# Fitting a nanobody to a BlaI/MecI/CopY family regulator

The nanobody covers a patch of strands, loops and helices on a BlaI/MecI/CopY family transcriptional regulator from Actinomycetes, where nonpolar side chains lie among charged ones.

Target: MRRLGDLEAEIMDRLWRWKRPATVREVVDDINKERPLAYTTVMTVANILYNKGWLLRGKQGRAWVYSPVRSREEYAAALMEDGLGTSEDRPVALTHFVQQLGADELSALRKALRAAGRQDRS

Starting nanobody: QVQLQESGGGLVQAGGSLRLSCAASGNPRRFSLMGWYRQAPGKEREFVAGINYEGITLYADSVKGRFTISRDNAKNTVYLQMNSLKPEDTAVYYCAVQGLFSPPTPGGFDYWGQGTQVTVSS

All structures and outcomes here are computed, and none comes from an experiment. Numbering runs sequentially along each chain, without an antibody scheme. Each step mutates the binder and is compared with the best design so far.

## 1. Y59K/F101Y

Y59 in CDR2 grazes target K59, while F101 in CDR3 rests on target A77, A78 and E81. Would you expect these mutations to push affinity up or down?

Down, by prediction, so both are dropped. No reliable pose emerges. A lysine beside a lysine, or a hydroxyl near alanines, could be unfavorable.

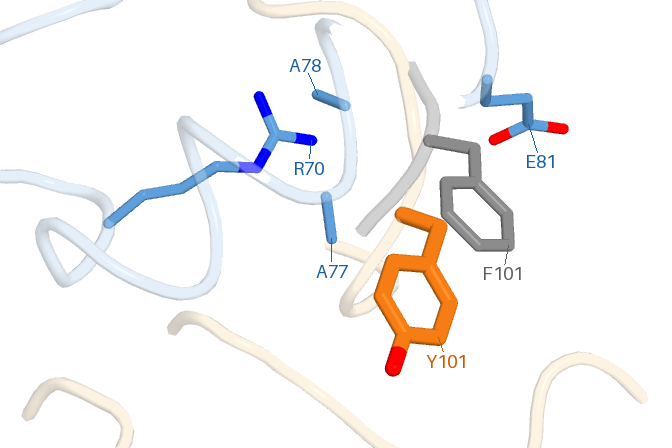
F101Y near target R70, A77, A78 and E81, with the old side chain gray, the new one orange and target residues blue. Here and below, any dashes link polar atoms that lie close in one sampled model; only those that persist from model to model count as bonds in the text.

## 2. L100Y/P106K

In CDR3, L100 lies against target E74 and makes a backbone hydrogen bond to target R70; P106 contacts target N51. Does the mutant bind more or less avidly?

Less avidly, the prediction suggests, and it is set aside. Its placement is too uncertain for contacts to explain why.

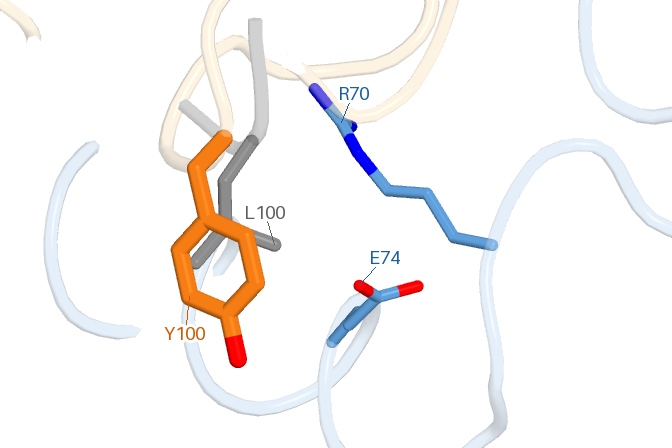
L100Y beside target R70 and E74.

## 3. Y53R/P104L

Y53 in CDR2 brushes target E74, and P104 in CDR3 sits on target G53. What is the verdict?

Predicted to be beneficial, so both mutations stay. R53 packs and forms a salt bridge with target E74, while L104 covers target G53, W54 and R70. Binder E54 also loses its close approach to the like-charged target E73. Better charge pairing and wider packing may both contribute.

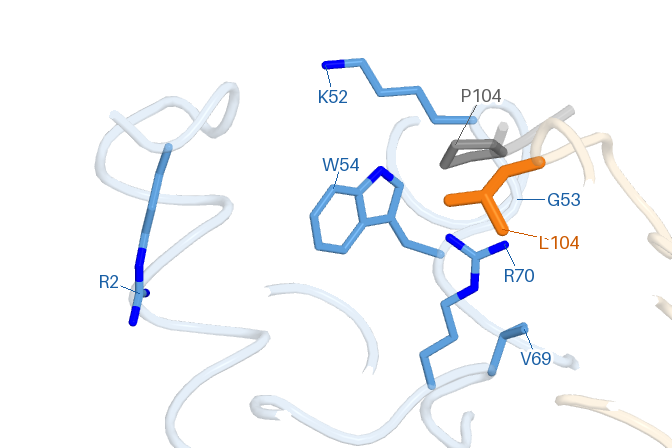
P104L among target G53, W54, V69 and R70.

## 4. L100F/F101Y

L100 contacts target R70 and E74, and F101 covers target A77, A78 and E81. How would these mutations change engagement with the target?

They weaken predicted engagement and are discarded. F100 keeps the old contacts and adds target A77, which Y101 loses; binder S32 gains a hydrogen bond to target R70. Tyrosine at 101 and aromatics at 100 have each appeared in an earlier setback, so either may fit this helix poorly.

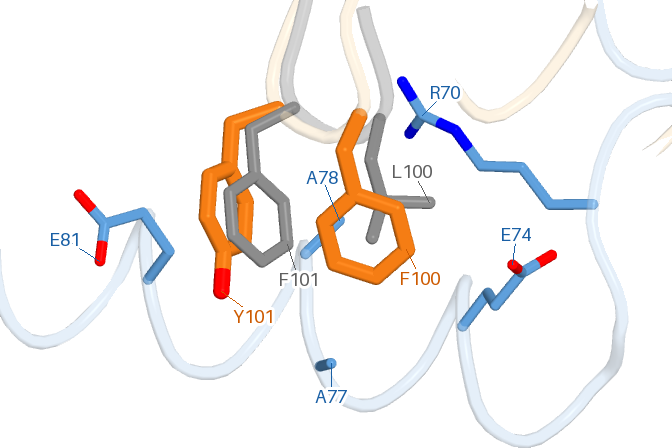
L100F/F101Y against target R70, E74, A77, A78 and E81.

## 5. G50M/F101R

G50 in CDR2 just reaches target L56, and F101 lies on target A77, A78 and E81. In your opinion, does affinity rise or fall?

Neither, it seems: predicted affinity is similar, and the pair is not kept. M50 packs against target L56, R101 trades the ring's packing for a salt bridge with target E81, and binder R29 hydrogen-bonds to the backbone of target S122. Gains and losses may cancel.

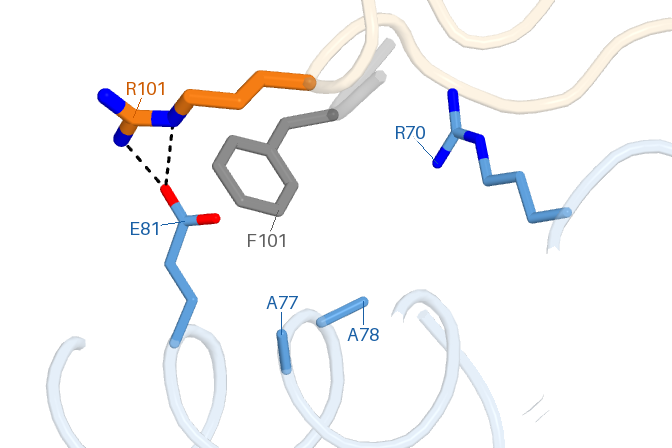
F101R near target A77, A78 and E81.

## 6. Q98W/T105Q

In CDR3, Q98 skims target V69, and T105 skims target K52 and G53. Is binding more or less avid afterward?

Far less avid in the prediction, so neither mutation survives. No dependable pose is found. Tryptophan may be too bulky at 98, though T105Q could also be responsible.

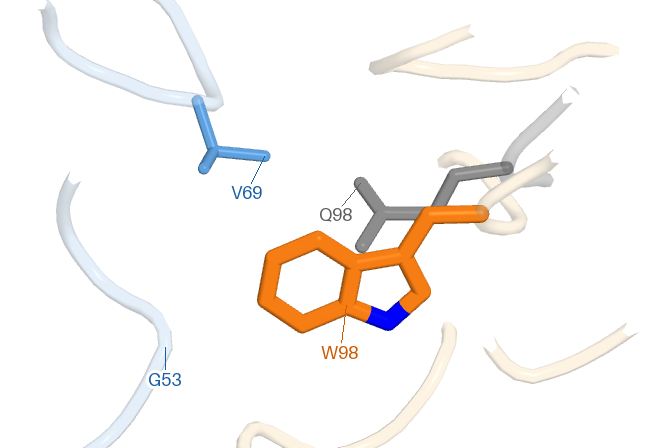
Q98W near target G53 and V69.

## 7. S32R/L33T

In CDR1, S32 touches target R70, and L33 leans on target L56 and V69. What is your verdict on this pair?

Strongly detrimental to predicted binding, and the pair is dropped. The binder has no convincing placement. An arginine next to target R70 could be repelled, and threonine's hydroxyl may suit the nonpolar patch poorly.

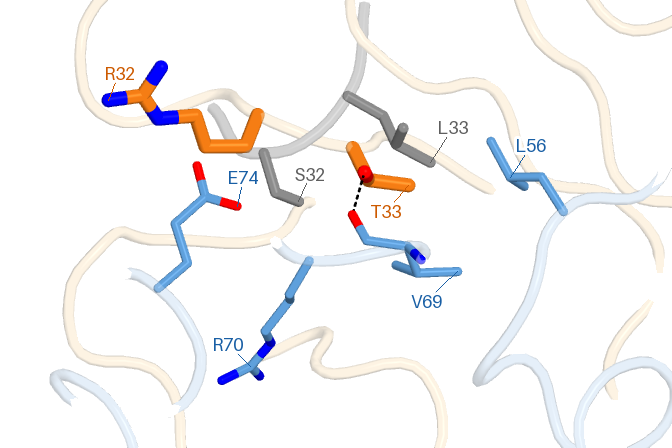
S32R/L33T near target L56, V69, R70 and E74.

## 8. R30I/Q98N

R30 in CDR1 has no lasting target contact, and Q98 only grazes target V69. What happens to engagement?

It is predicted to strengthen, and both mutations carry forward. I30 likewise makes no consistent contact, while the shorter N98 lightly touches target V69 and R70. These small differences do not explain the gain.

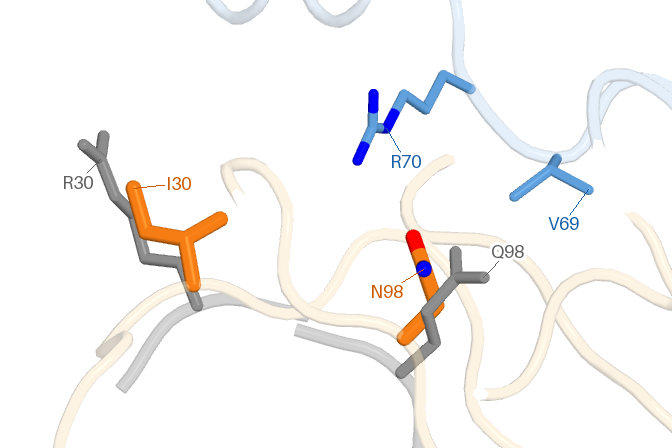
R30I/Q98N, with target V69 and R70.

## 9. I56E/G107Y

I56 in CDR2 lies across target K19, R20 and P21; G107 in CDR3 brushes target Y50 and L56. Which way would you expect affinity to move?

Sharply down, as modelled, so both are discarded. E56 keeps only target K19, Y107 finds no stable partner, and binder P106 leaves target N51. Despite its basic residues, the target loop may favor nonpolar packing, or position 107 may need glycine's flexibility.

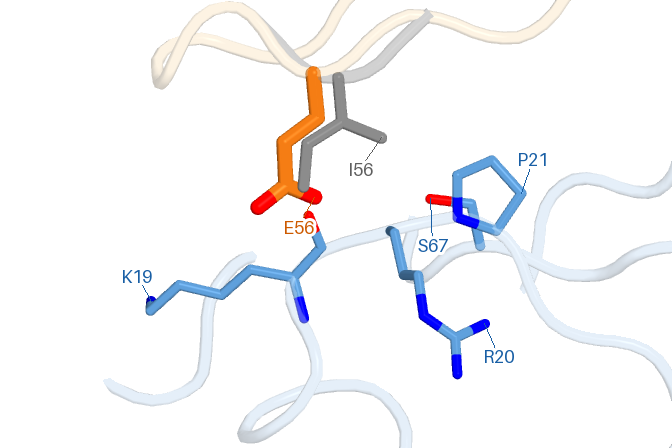
I56E beside target K19, R20 and P21.

## 10. R53Y/L104P

R53 pairs with target E74, and L104 covers target G53, W54 and R70. With the starting residues restored here, is binding more or less avid?

Less avid, by prediction, so R53 and L104 stay. The salt bridge disappears, P104 misses target R70, binder E54 again nears target E73, and binder P106 loses target N51. This supports step 3 without separating its mutations.

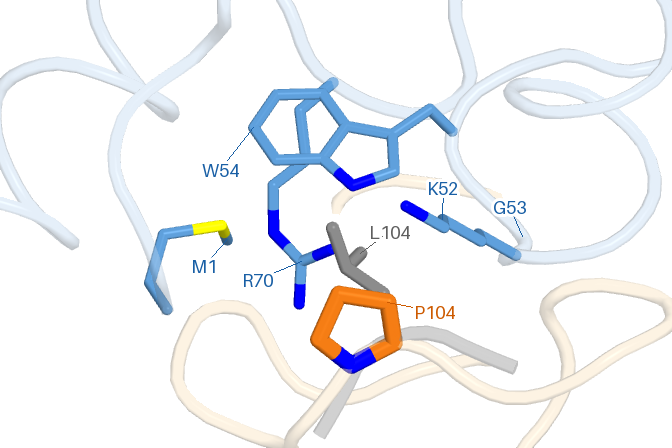
L104P near target G53, W54 and R70.

## 11. E54L/L58V

In CDR2, E54 forms a salt bridge with target K19, and L58 spans target P21, L56, R57 and G58. How do you judge these mutations?

Neutral in the prediction, and they are not adopted. L54 exchanges the bridge for packing on target S71, and V58 loses target G58. Binder Y59 gains a backbone hydrogen bond with target K59, which may compensate.

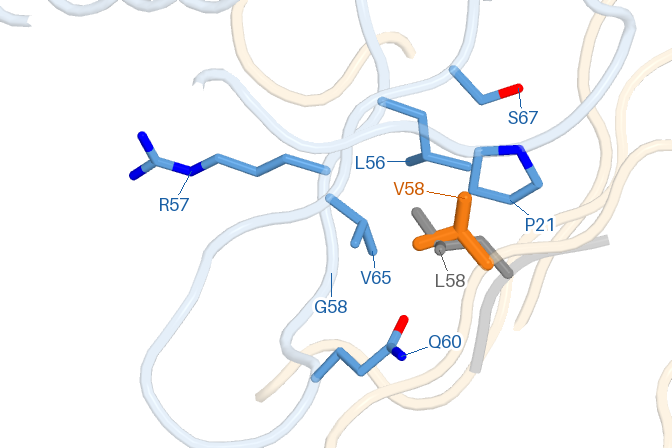
L58V near target P21, L56, R57 and G58.

## 12. L33A/G99S

L33 rests on target L56 and V69, and G99 in CDR3 makes a backbone hydrogen bond to target R70. How does engagement change?

Predicted engagement strengthens, and both mutations are retained. A33 and S99 preserve those contacts. Binder L58 adds target S67, N98 packs on target V69, and Y59 bonds backbone to backbone with target K59. Meanwhile, binder F47 leaves target L56 and P106 leaves target N51. A smaller nonpolar residue at 33 may let the binder settle differently, though serine could contribute too.

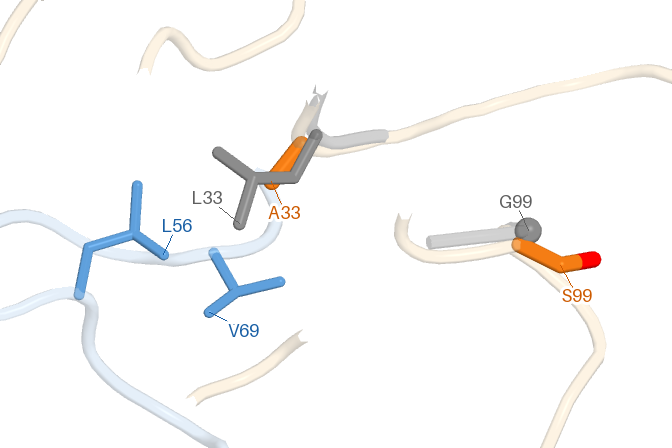
L33A/G99S near target L56 and V69.

## 13. S102L/G108K

In CDR3, S102 makes a backbone hydrogen bond to target R70, and G108 skims target G53 and V69. Do you expect higher or lower affinity?

Predicted affinity is much lower, and the pair is rejected. L102 keeps its bond, but K108 has no regular contact. Hydrogen bonds from binder N98 to target R70 and between the backbones of binder G107 and target Y50 vanish. The larger side chains may distort CDR3.

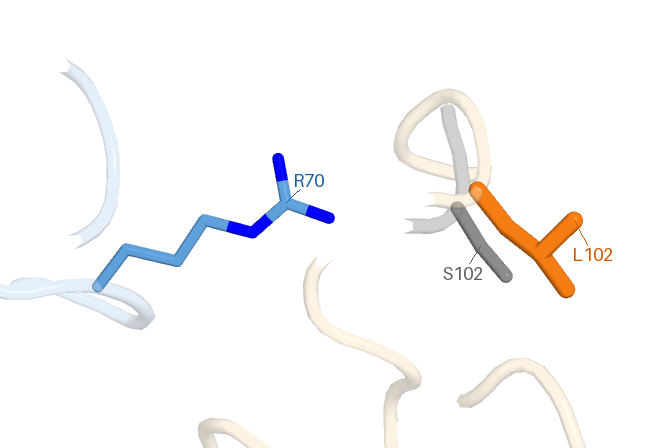
S102L beside target R70.

## 14. G108F/F109L

G108 brushes target G53 and V69, while F109, also in CDR3, contacts target L56. Does this mutant bind more or less avidly?

Less avidly in the model, so it is set aside. F108 takes over target L56, and L109 loses steady contact. The same N98 and G107 bonds disappear as in step 13, suggesting that the loop's shape relies on glycine at 108.

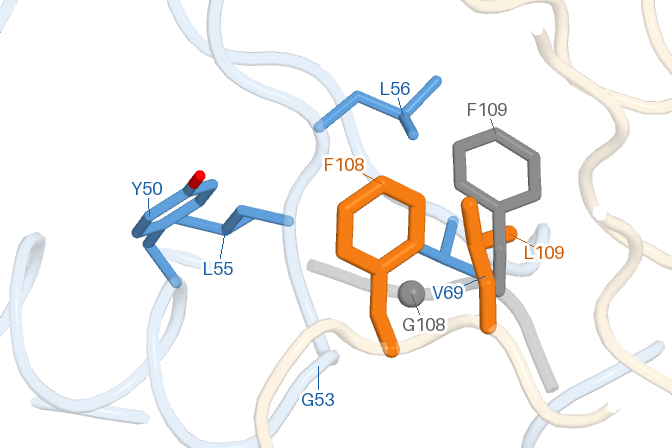
G108F/F109L near target Y50, G53, L56 and V69.

## 15. E54W/P106R

E54 pairs with target K19, and P106 grazes target Y50, N51 and G53. What is the verdict here?

Predicted to be neutral, so the best design so far stands. W54 swaps the salt bridge for packing on target P68, R70 and S71, and binder N52 gains a hydrogen bond to target S67. R106 packs on target Y50 and N51 and hydrogen-bonds to the latter, but approaches the positive target R57, possibly offsetting those gains.

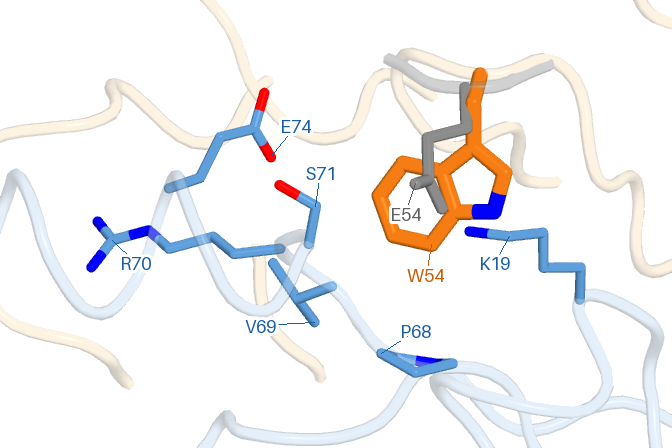
E54W near target K19, P68, R70 and S71.

## What the predictions favor

The best design comes from step 12 and carries R30I/L33A/Y53R/Q98N/G99S/P104L. It is predicted to bind far better than the start, with moderate confidence in its interface.

Final nanobody: QVQLQESGGGLVQAGGSLRLSCAASGNPRIFSAMGWYRQAPGKEREFVAGINREGITLYADSVKGRFTISRDNAKNTVYLQMNSLKPEDTAVYYCAVNSLFSPLTPGGFDYWGQGTQVTVSS

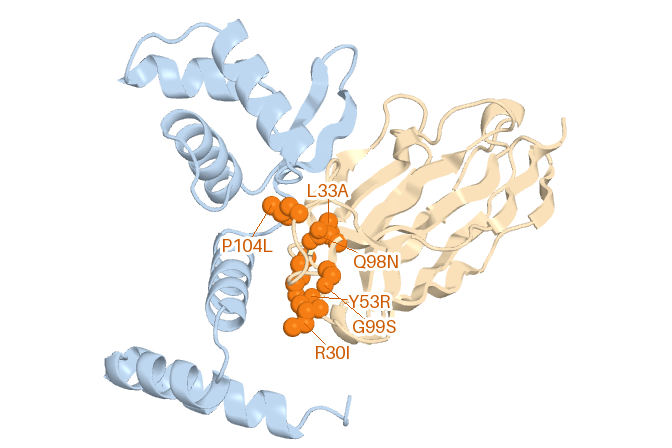
The final complex, with the target pale blue, the binder pale orange and side chains that differ from the start as orange spheres.

Target R70 is the hub, hydrogen-bonded by binder N98 and the backbones of S99, L100 and S102. Around it, the predictions favor arginine at binder 53 for target E74, together with leucine at 104 for target G53, W54 and R70.

Nonpolar binder residues carry much of the rest: A33 and F109 on target L56, I56 on the target's K19–P21 loop, L58 across its strands, and F101 on its A77–E81 helix. Binder 54 appears tolerant of charged or nonpolar side chains, and arginine may substitute at 101.

The predictions discourage replacing binder glycines 107 and 108, aromatics at 100, tyrosine at 101, bulk at 98, glutamate at 56 and arginine at 32. Because every mutation is tested with a partner, each preference remains an inference.